# A nanobody against a Psychromonas phage tail assembly protein

The target was a phage tail assembly protein from Psychromonas, and the sequence used may represent one domain of it.

Target sequence: MVNKITKKVELIKPIDVEEGEPIKSVELREPRAGEMRGLSFTNIMQLDVDTMTVLIPRISDLTERQMLNLSPVNMTPLFTGVVGFFVHIDSPSE

Starting nanobody (VHH): QVQLQESGGGLVQAGGSLRLSCAASRSLPRKTTMNWYRQPPGMQRELVATIRSLGTTYYADSVKGRFTISRDRARNTVYLQMNSLKPEDTGVYYCNAVSYEYEYDPEPNYWGQGTQVTVSS

The two are predicted to dock like this:
């Protein structure tokens, strides 16, 4: 059994959809090297919008179209959520 | 090109349970959201439950705690387990699939024919 490391990111502004419930939160999977293929690690760590637009659809149920229409207020929680997979935190903090 | 077929509807007394199934005629893309809608008599179709491709679910307030949506990808089937049914749950239940696979513009949108659920008091 494979246990996937995931985190849930709450959006500031829900993403509207034509059918179903508006998206209020996004589950991100820990990126593996395969999902980062063709992307620059430096650009990921710098929160490069073009890079995140490619990466996040690979590790979530968001689509490229939804990323291209992403409200700026949602960029911080999503992008920092991604970067958080690459950093180690020794203990819980506020 | 994809056909959705609902089954499992019927007549049930209030307090009873039903399990609806929605079978797809072929595998759907990985990024497919499945929805259950219902249309009560004389009313507009309303969203009941959603399951997103990574398992996140949504339920309408009127069914929360009583209904459970689940997906079996191996069988290309989505289920709606309906417990503690009320007469207000009466209606035609429709399965809906919205599929998104690397296309830039709008997702294919598939609907089933519906299955009748009647809850008697």
């Amino acid at each position: 059994m494979v246990n996937k490391i995931t985190k849930k990111v709450e959006l500031i502004k829900p993403i509207d959809v034509e059918e179903g419930e508006p998206i209020k939160s996004v589950e991100l999977r820990e990126p593996r090297a395969g999902e980062m293929r063709g992307l620059s690690f430096t650009n990921i760590m710098q929160l490069d919008v073009d890079t995140m637009t490619v990466l996040i659809p690979r590790i979530s149920d968001l689509t490229e179209r939804q990323m291209l229409n992403l409200s700026p207020v949602n960029m911080t929680p999503l992008f920092t959520g991604v970067v958080g997979f690459f950093v180690h935190i020794d203990s819980p903090s506020e | 090109q994809v056909q959705l077929q609902e089954s499992g509807g019927g007549l049930v007394q209030a307090g009873g349970s039903l399990r609806l199934s929605c079978a797809a005629s072929r595998s759907l893309p990985r990024k497919t959201t499945m929805n259950w809608y219902r249309q009560p008599p004389g009313m507009q179709r309303e969203l009941v439950a959603t399951i997103r491709s990574l398992g996140t679910t949504y339920y309408a307030d009127s069914v929360k705690g009583r209904f459970t949506i689940s997906r079996d990808r191996a069988r290309n089937t989505v289920y709606l387990q309906m417990n503690s049914l009320k007469p207000e749950d009466t209606g035609v239940y429709y399965c809906n699939a919205v599929s998104y696979e690397y296309e830039y513009d709008p997702e294919p949108n598939y609907w089933g024919q519906g299955t009748q659920v009647t809850v008697s008091s």

Residues are numbered sequentially along each chain, without an antibody numbering scheme. All structures and outcomes here were computed rather than measured, and real binding may differ.

The site on the target was largely acidic. It comprised a loop bearing Glu18, Glu19, Gly20 and Glu21, a strand bearing Ser25 and Glu27, and a stretch from Pro57 to Gln66, where a loop containing Asp61 linked two helices.

At the start, the nanobody's framework residues Tyr37 and Leu47 met the glutamate-rich loop. Among its complementarity-determining regions (CDRs), CDR1 offered Lys31 to the backbone of target Pro57 and Leu62. CDR2 spanned target Glu21 and Asp61, while CDR3 approached target Glu18, Glu19, Thr63 and Arg65.

## Round 1: p.Arg52Lys

The CDR2 mutation p.Arg52Lys was predicted to impair binding severely relative to the starting design. Arg52 had rested against target Ile23, hydrogen-bonded to the backbone of Ser25 and formed a salt bridge with Asp61. With lysine, the nanobody could not be placed reliably. Positive charge alone was apparently insufficient, perhaps because arginine's broad guanidinium group can engage several partners at once.

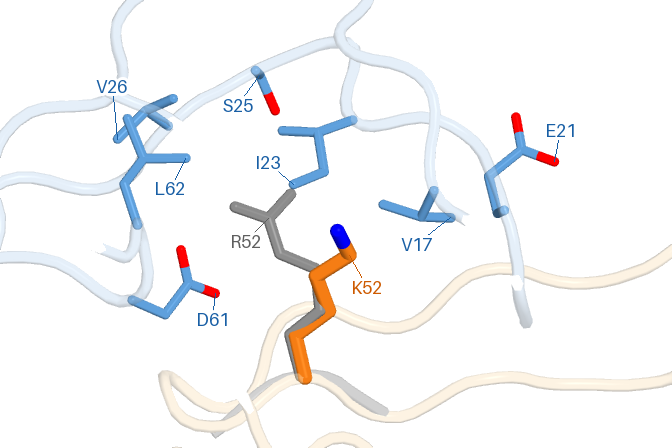
The p.Arg52Lys variant is overlaid on the earlier pose, with the old side chain gray, the new one orange and target residues, including Ile23, Ser25 and Asp61, blue. Only one of the repeated predictions is pictured each time, with dashes for its possible hydrogen bonds; only those that persist from model to model count as bonds in the text.

## Round 2: p.Arg52Ala + p.Tyr58Lys + p.Pro106Glu

A variant with p.Arg52Ala + p.Tyr58Lys + p.Pro106Glu was expected to be a far weaker binder than the start, which remained the best design so far. Alanine removed the group that had paired with target Asp61, and lysine replaced a CDR2 ring lying against target Glu21. Pro106 in CDR3 had made no lasting contact. No dependable complex emerged, plausibly through the loss of Arg52, although the mutations were not separated.

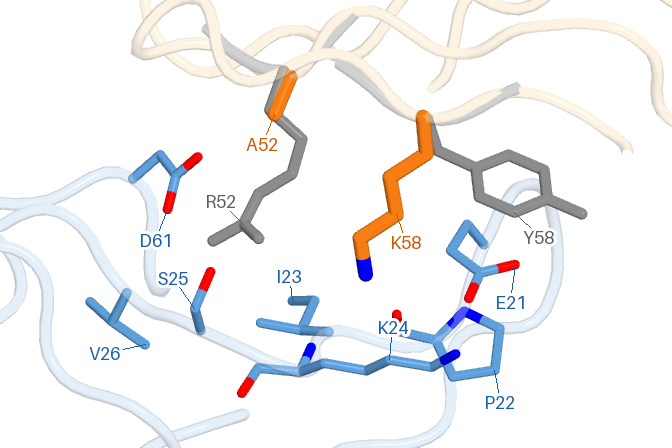
Overlaid on the earlier pose, p.Arg52Ala and p.Tyr58Lys appear with target Glu21, Ile23, Ser25 and Asp61.

## Round 3: p.Glu107Pro

In CDR3, p.Glu107Pro was predicted to improve binding and was carried forward. Glu107 had held a negative charge close to target Glu18, whereas proline packed against that residue. Elsewhere, binder Thr56 gained a hydrogen bond to target Glu27. Binder Glu103 gained one to the backbone of target Glu64, while also approaching its like charge. Relief of repulsion may have helped, as may proline's restriction of the loop backbone.

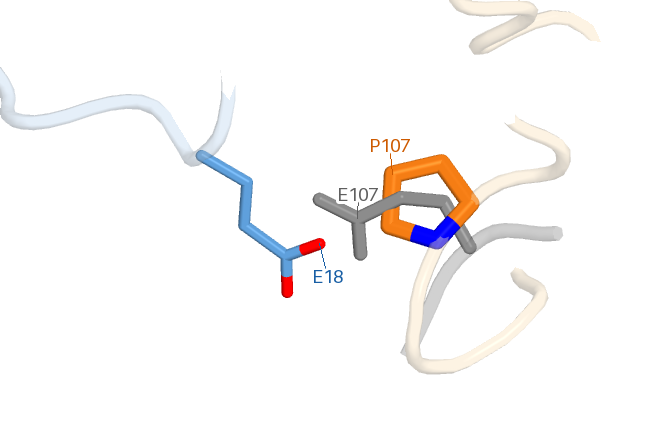
The mutation p.Glu107Pro is shown beside target Glu18.

## Round 4: p.Pro29Ser

The CDR1 mutation p.Pro29Ser was predicted to be harmful and was set aside. Neither proline nor serine touched the target consistently, but the hydrogen bond from binder Thr56 to target Glu27 disappeared. Any effect was presumably indirect, since the local contacts offered no explanation.

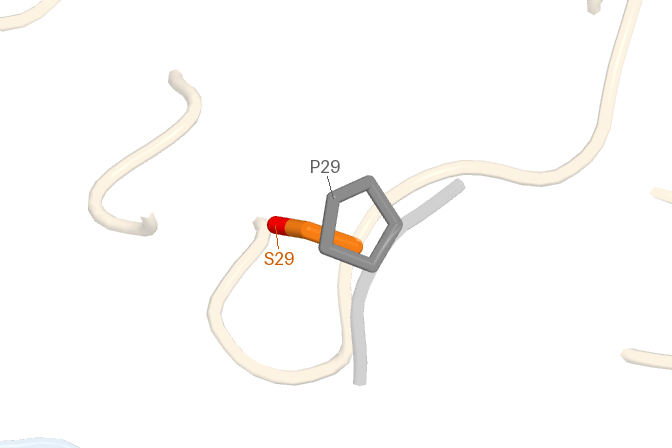
The mutation p.Pro29Ser is shown with no target residue near enough to draw.

## Round 5: p.Pro29Ser + p.Thr50Ser + p.Pro108Tyr

Together, p.Pro29Ser + p.Thr50Ser + p.Pro108Tyr were predicted to be helpful, and all three entered the best design so far. Thr50 in CDR2 had grazed target Gly20 and Glu21, while serine made no persistent contact. Binder positions 29 and 108 had none before or after.

The gains lay elsewhere in CDR3: Tyr100 hydrogen-bonded to target Gln66, and Tyr104 both packed against and hydrogen-bonded to target Glu64. In exchange, binder Thr56 and Glu103 lost hydrogen bonds to target Glu27 and the Arg65 backbone, respectively. Binder Arg52 stopped packing against target Asp61 but kept the salt bridge. The loops may have resettled, though no single mutation could be credited, and p.Pro29Ser alone had been unfavorable.

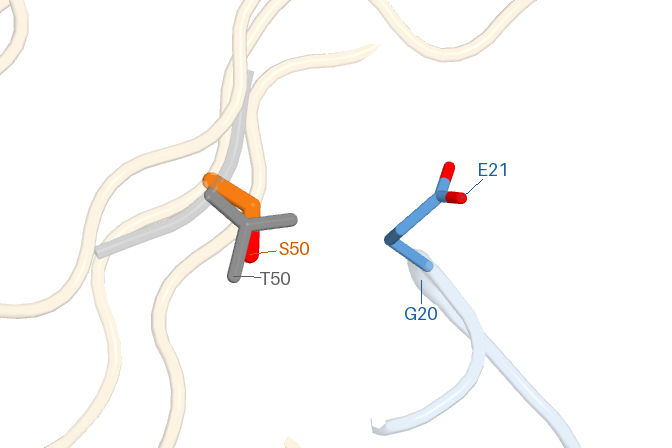
The mutation p.Thr50Ser is shown with target Gly20 and Glu21.

## Round 6: p.Leu54Tyr

With p.Leu54Tyr, the nanobody was expected to be a much weaker binder than the round 5 design. Leu54 in CDR2 had nestled against target Glu27 and Ser60, and its replacement left the binding mode uncertain. A long, rigid aromatic side chain may have fitted poorly where leucine sat.

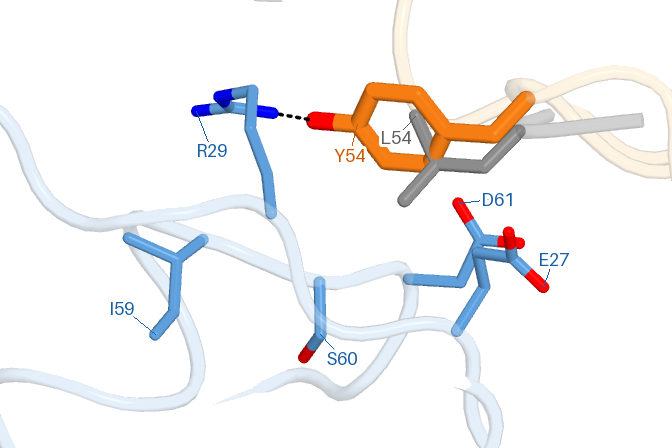
Target Glu27, Arg29, Ser60 and Asp61 are drawn around p.Leu54Tyr.

## Round 7: p.Ser53His + p.Thr56His + p.Tyr104Gln

The combination p.Ser53His + p.Thr56His + p.Tyr104Gln was predicted to impair binding greatly. In CDR2, Ser53 had lightly touched target Asp61, and Thr56 had skimmed target Lys8, Ser25 and Glu27. Binder Tyr104 had packed against target Glu64 and Leu68, hydrogen-bonding to Glu64 and, through its own backbone, to Arg65. The variant had no reliable placement, which could reflect crowding by the histidines, loss of the tyrosine ring, or both.

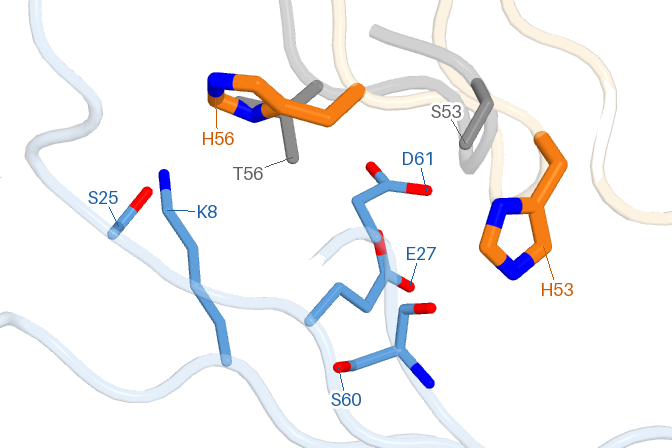
The mutations p.Ser53His and p.Thr56His appear with target Lys8, Ser25, Glu27 and Asp61.

## Round 8: p.Pro107Ala

The mutation p.Pro107Ala was predicted to be very harmful. By this stage binder Pro107 no longer touched the target consistently, yet alanine left the complex poorly defined. Because alanine is also uncharged, proline's value probably went beyond removing a glutamate. Its ring may have held CDR3 in a suitable shape.

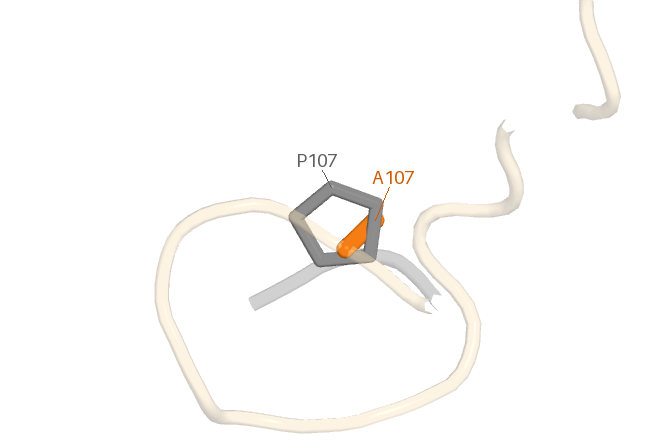
The p.Pro107Ala variant is overlaid on the earlier pose, with no target residue close enough to draw.

## Round 9: p.Tyr58Gly

A far weaker binder was expected from p.Tyr58Gly. The tyrosine had lain against target Glu21, which glycine scarcely reached. CDR3 also lost the hydrogen bond from Tyr100 to target Gln66, along with the packing of Pro106 against target Arg65 and Asn109 against target Glu19. An aromatic ring can cover a glutamate's methylene groups, and this support may have steadied the wider interface.

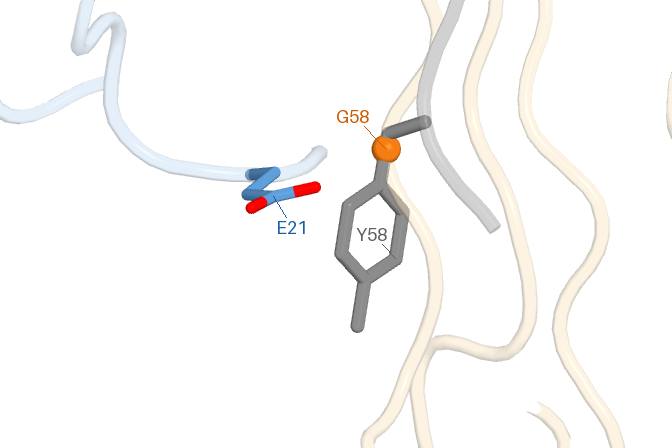
The mutation p.Tyr58Gly is shown beside target Glu21.

## Round 10: p.Leu54Phe + p.Pro106Lys + p.Asn109Asp

Introducing p.Leu54Phe + p.Pro106Lys + p.Asn109Asp was predicted to impair binding sharply. No trustworthy arrangement was found, and each mutation offered a possible cause. Phenylalanine enlarged the leucine next to target Glu27 and Ser60. Lysine put a positive charge where proline had met target Arg65. Aspartate put a negative charge where asparagine had hydrogen-bonded to target Glu18 and rested against Glu19.

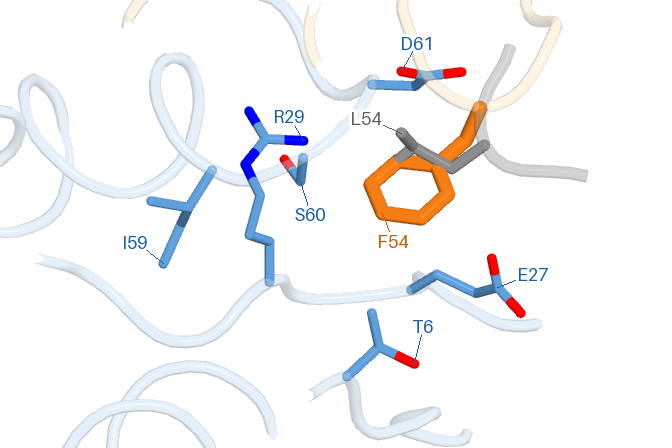
Target Glu27, Arg29, Ser60 and Asp61 are drawn around p.Leu54Phe.

## Round 11: p.Ser50Thr + p.Arg52Tyr + p.Glu103Asp

The set p.Ser50Thr + p.Arg52Tyr + p.Glu103Asp was predicted to be highly harmful. Binder Ser50 had lacked a stable contact, and Glu103 had only brushed target Thr63, Glu64 and Arg65. The variant could not be positioned with confidence. Tyrosine's inability to reproduce the salt bridge to target Asp61 was a likely contributor, though it was not tested alone.

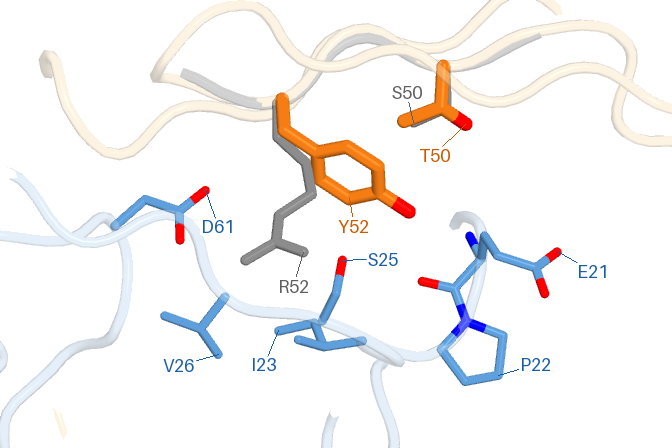
Overlaid on the earlier pose, p.Ser50Thr and p.Arg52Tyr appear with target Glu21, Ile23, Ser25 and Asp61.

## Round 12: p.Thr56Lys

On its own, p.Thr56Lys was expected to give a much weaker binder. The threonine had made only glancing contact with target Lys8, Ser25 and Glu27, but lysine left no convincing complex. Although it might have paired with target Glu27, its length or its proximity to target Lys8 may have outweighed that attraction.

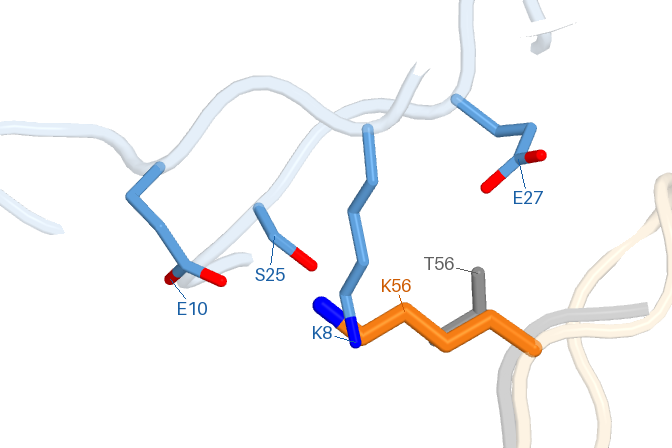
The p.Thr56Lys variant is overlaid on the earlier pose near target Lys8, Glu10, Ser25 and Glu27.

## Round 13: p.Tyr102Ser

The CDR3 mutation p.Tyr102Ser was predicted to improve binding over the round 5 design and was retained. Tyrosine had made no sustained contact, while serine lightly touched target Thr63. The neighboring binder residue Glu103 gained a backbone-to-backbone hydrogen bond with target Glu64, although binder Tyr104 lost its packing against target Leu68. The smaller side chain may have let the main chains meet more closely.

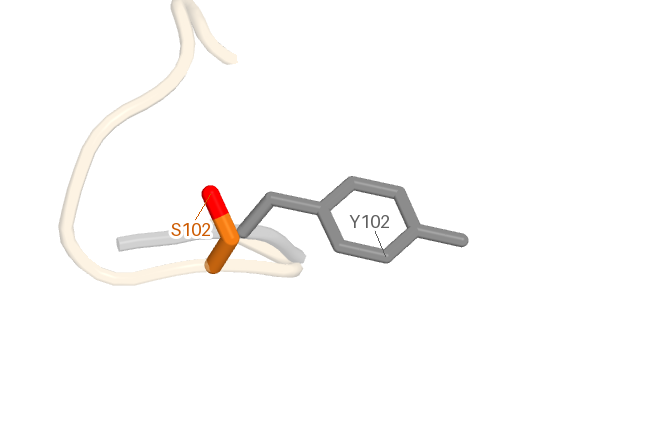
The mutation p.Tyr102Ser is shown with no target residue within drawing distance.

## Round 14: p.Asn35Thr + p.Leu54Tyr + p.Ser102Gly

Compared with the best design so far, p.Asn35Thr + p.Leu54Tyr + p.Ser102Gly was predicted to be very harmful. Asn35 in CDR1 had just reached target Glu19 and Gly20, and binder Ser102 had grazed target Thr63. Binder Leu54 had still packed against target Glu27 and Ser60. The placement became uncertain, as with p.Leu54Tyr alone, so that mutation may have been enough.

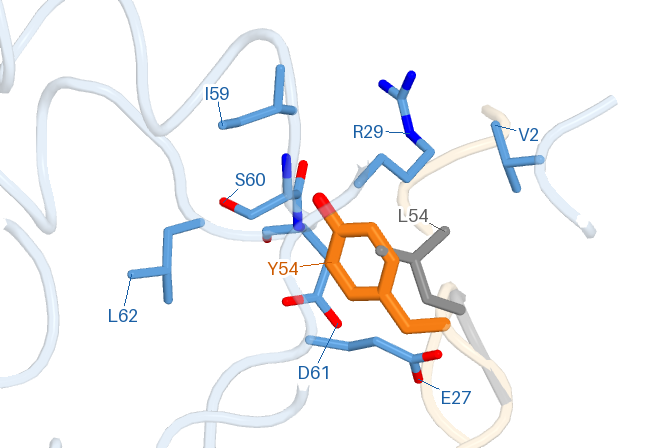
Overlaid on the earlier pose, p.Leu54Tyr appears with target Glu27, Arg29, Ser60 and Asp61.

## Round 15: p.Arg52Lys + p.Thr56Gly + p.Glu103Asp

The variant p.Arg52Lys + p.Thr56Gly + p.Glu103Asp was expected to be a far weaker binder. Binder Thr56 had remained peripheral, but Glu103 by now packed against target Thr63 and Glu64 and shared main-chain hydrogen bonds with Glu64 and Arg65. The variant had no well-defined binding mode. The shorter aspartate may have disturbed this fit, but p.Arg52Lys had already been damaging by itself.

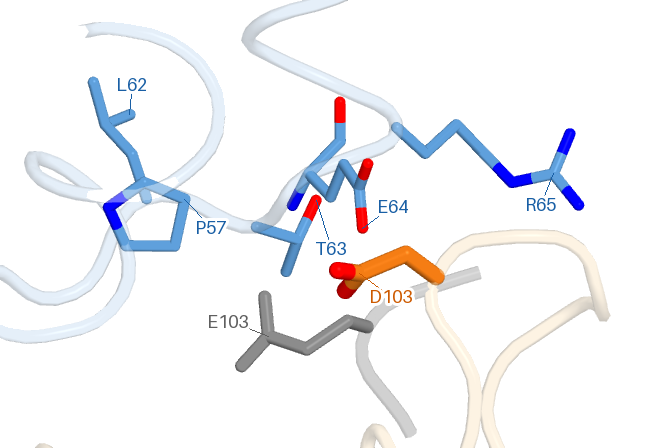
The mutation p.Glu103Asp is shown with target Thr63, Glu64 and Arg65.

## Round 16: p.Arg52Lys + p.Glu103Tyr + p.Tyr108Glu

Combining p.Arg52Lys + p.Glu103Tyr + p.Tyr108Glu was predicted to impair binding severely. It replaced both the arginine paired with target Asp61 and the glutamate lying along target Thr63 and Glu64. Binder Tyr108 had made no regular contact. No reliable complex resulted, and the presence of p.Arg52Lys obscured whatever the CDR3 mutations contributed.

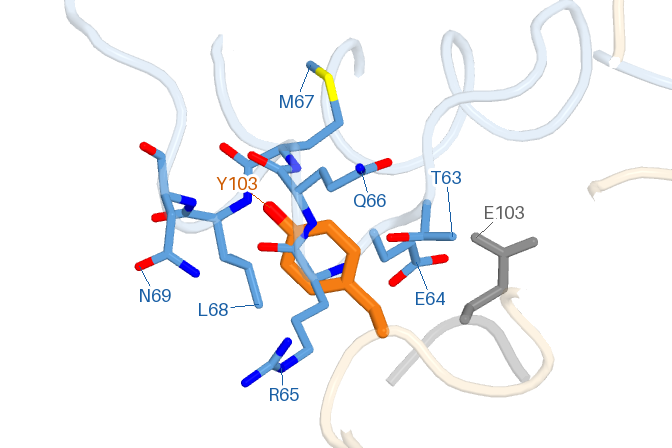
Overlaid on the earlier pose, p.Glu103Tyr appears with target Thr63, Glu64, Arg65 and Gln66.

## The resulting design and the target's preferences

The best design overall came from round 13 and was expected to be a far stronger binder than the start. It carried p.Pro29Ser + p.Thr50Ser + p.Tyr102Ser + p.Glu107Pro + p.Pro108Tyr. Its interface was predicted with confidence, although binder Arg30 lay near the like charge of target Arg29.

Final sequence: QVQLQESGGGLVQAGGSLRLSCAASRSLSRKTTMNWYRQPPGMQRELVASIRSLGTTYYADSVKGRFTISRDRARNTVYLQMNSLKPEDTGVYYCNAVSYESEYDPPYNYWGQGTQVTVSS

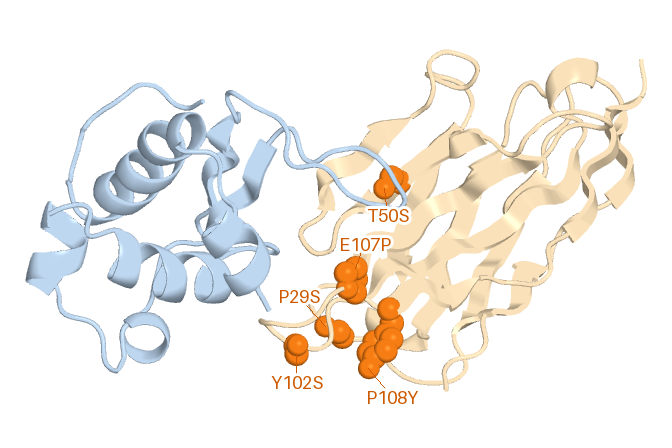
The whole final complex is shown with the target pale blue, the binder pale orange and the side chains that differ from the start as orange spheres.

The predictions favored a CDR2 with arginine at 52 to link target Ile23, Ser25 and Asp61, leucine at 54 against target Glu27 and Ser60, and tyrosine at 58 against target Glu21. Binder Lys31 hydrogen-bonded to the target backbone, Tyr100 met target Thr63, and binder Tyr37, Leu47, Val98 and Trp111 lined the glutamate-rich loop, but alternatives to these were never tried.

In CDR3, the favored design combined a small serine at 102 with proline at 107. These seemed to act through loop shape, while binder Glu103, Tyr104 and Pro106 lay along target Thr63 to Arg65, and binder Asn109 met target Glu19.

The predictions argued against replacing binder Arg52, even with lysine, and against an aromatic ring at 54, lysine at 56, glycine at 58, and glutamate or alanine at 107. Despite the site's acidity, no variant with an added lysine fared well. The favored route was to preserve the main CDR2 contacts and adjust the residues that appeared to position the loops.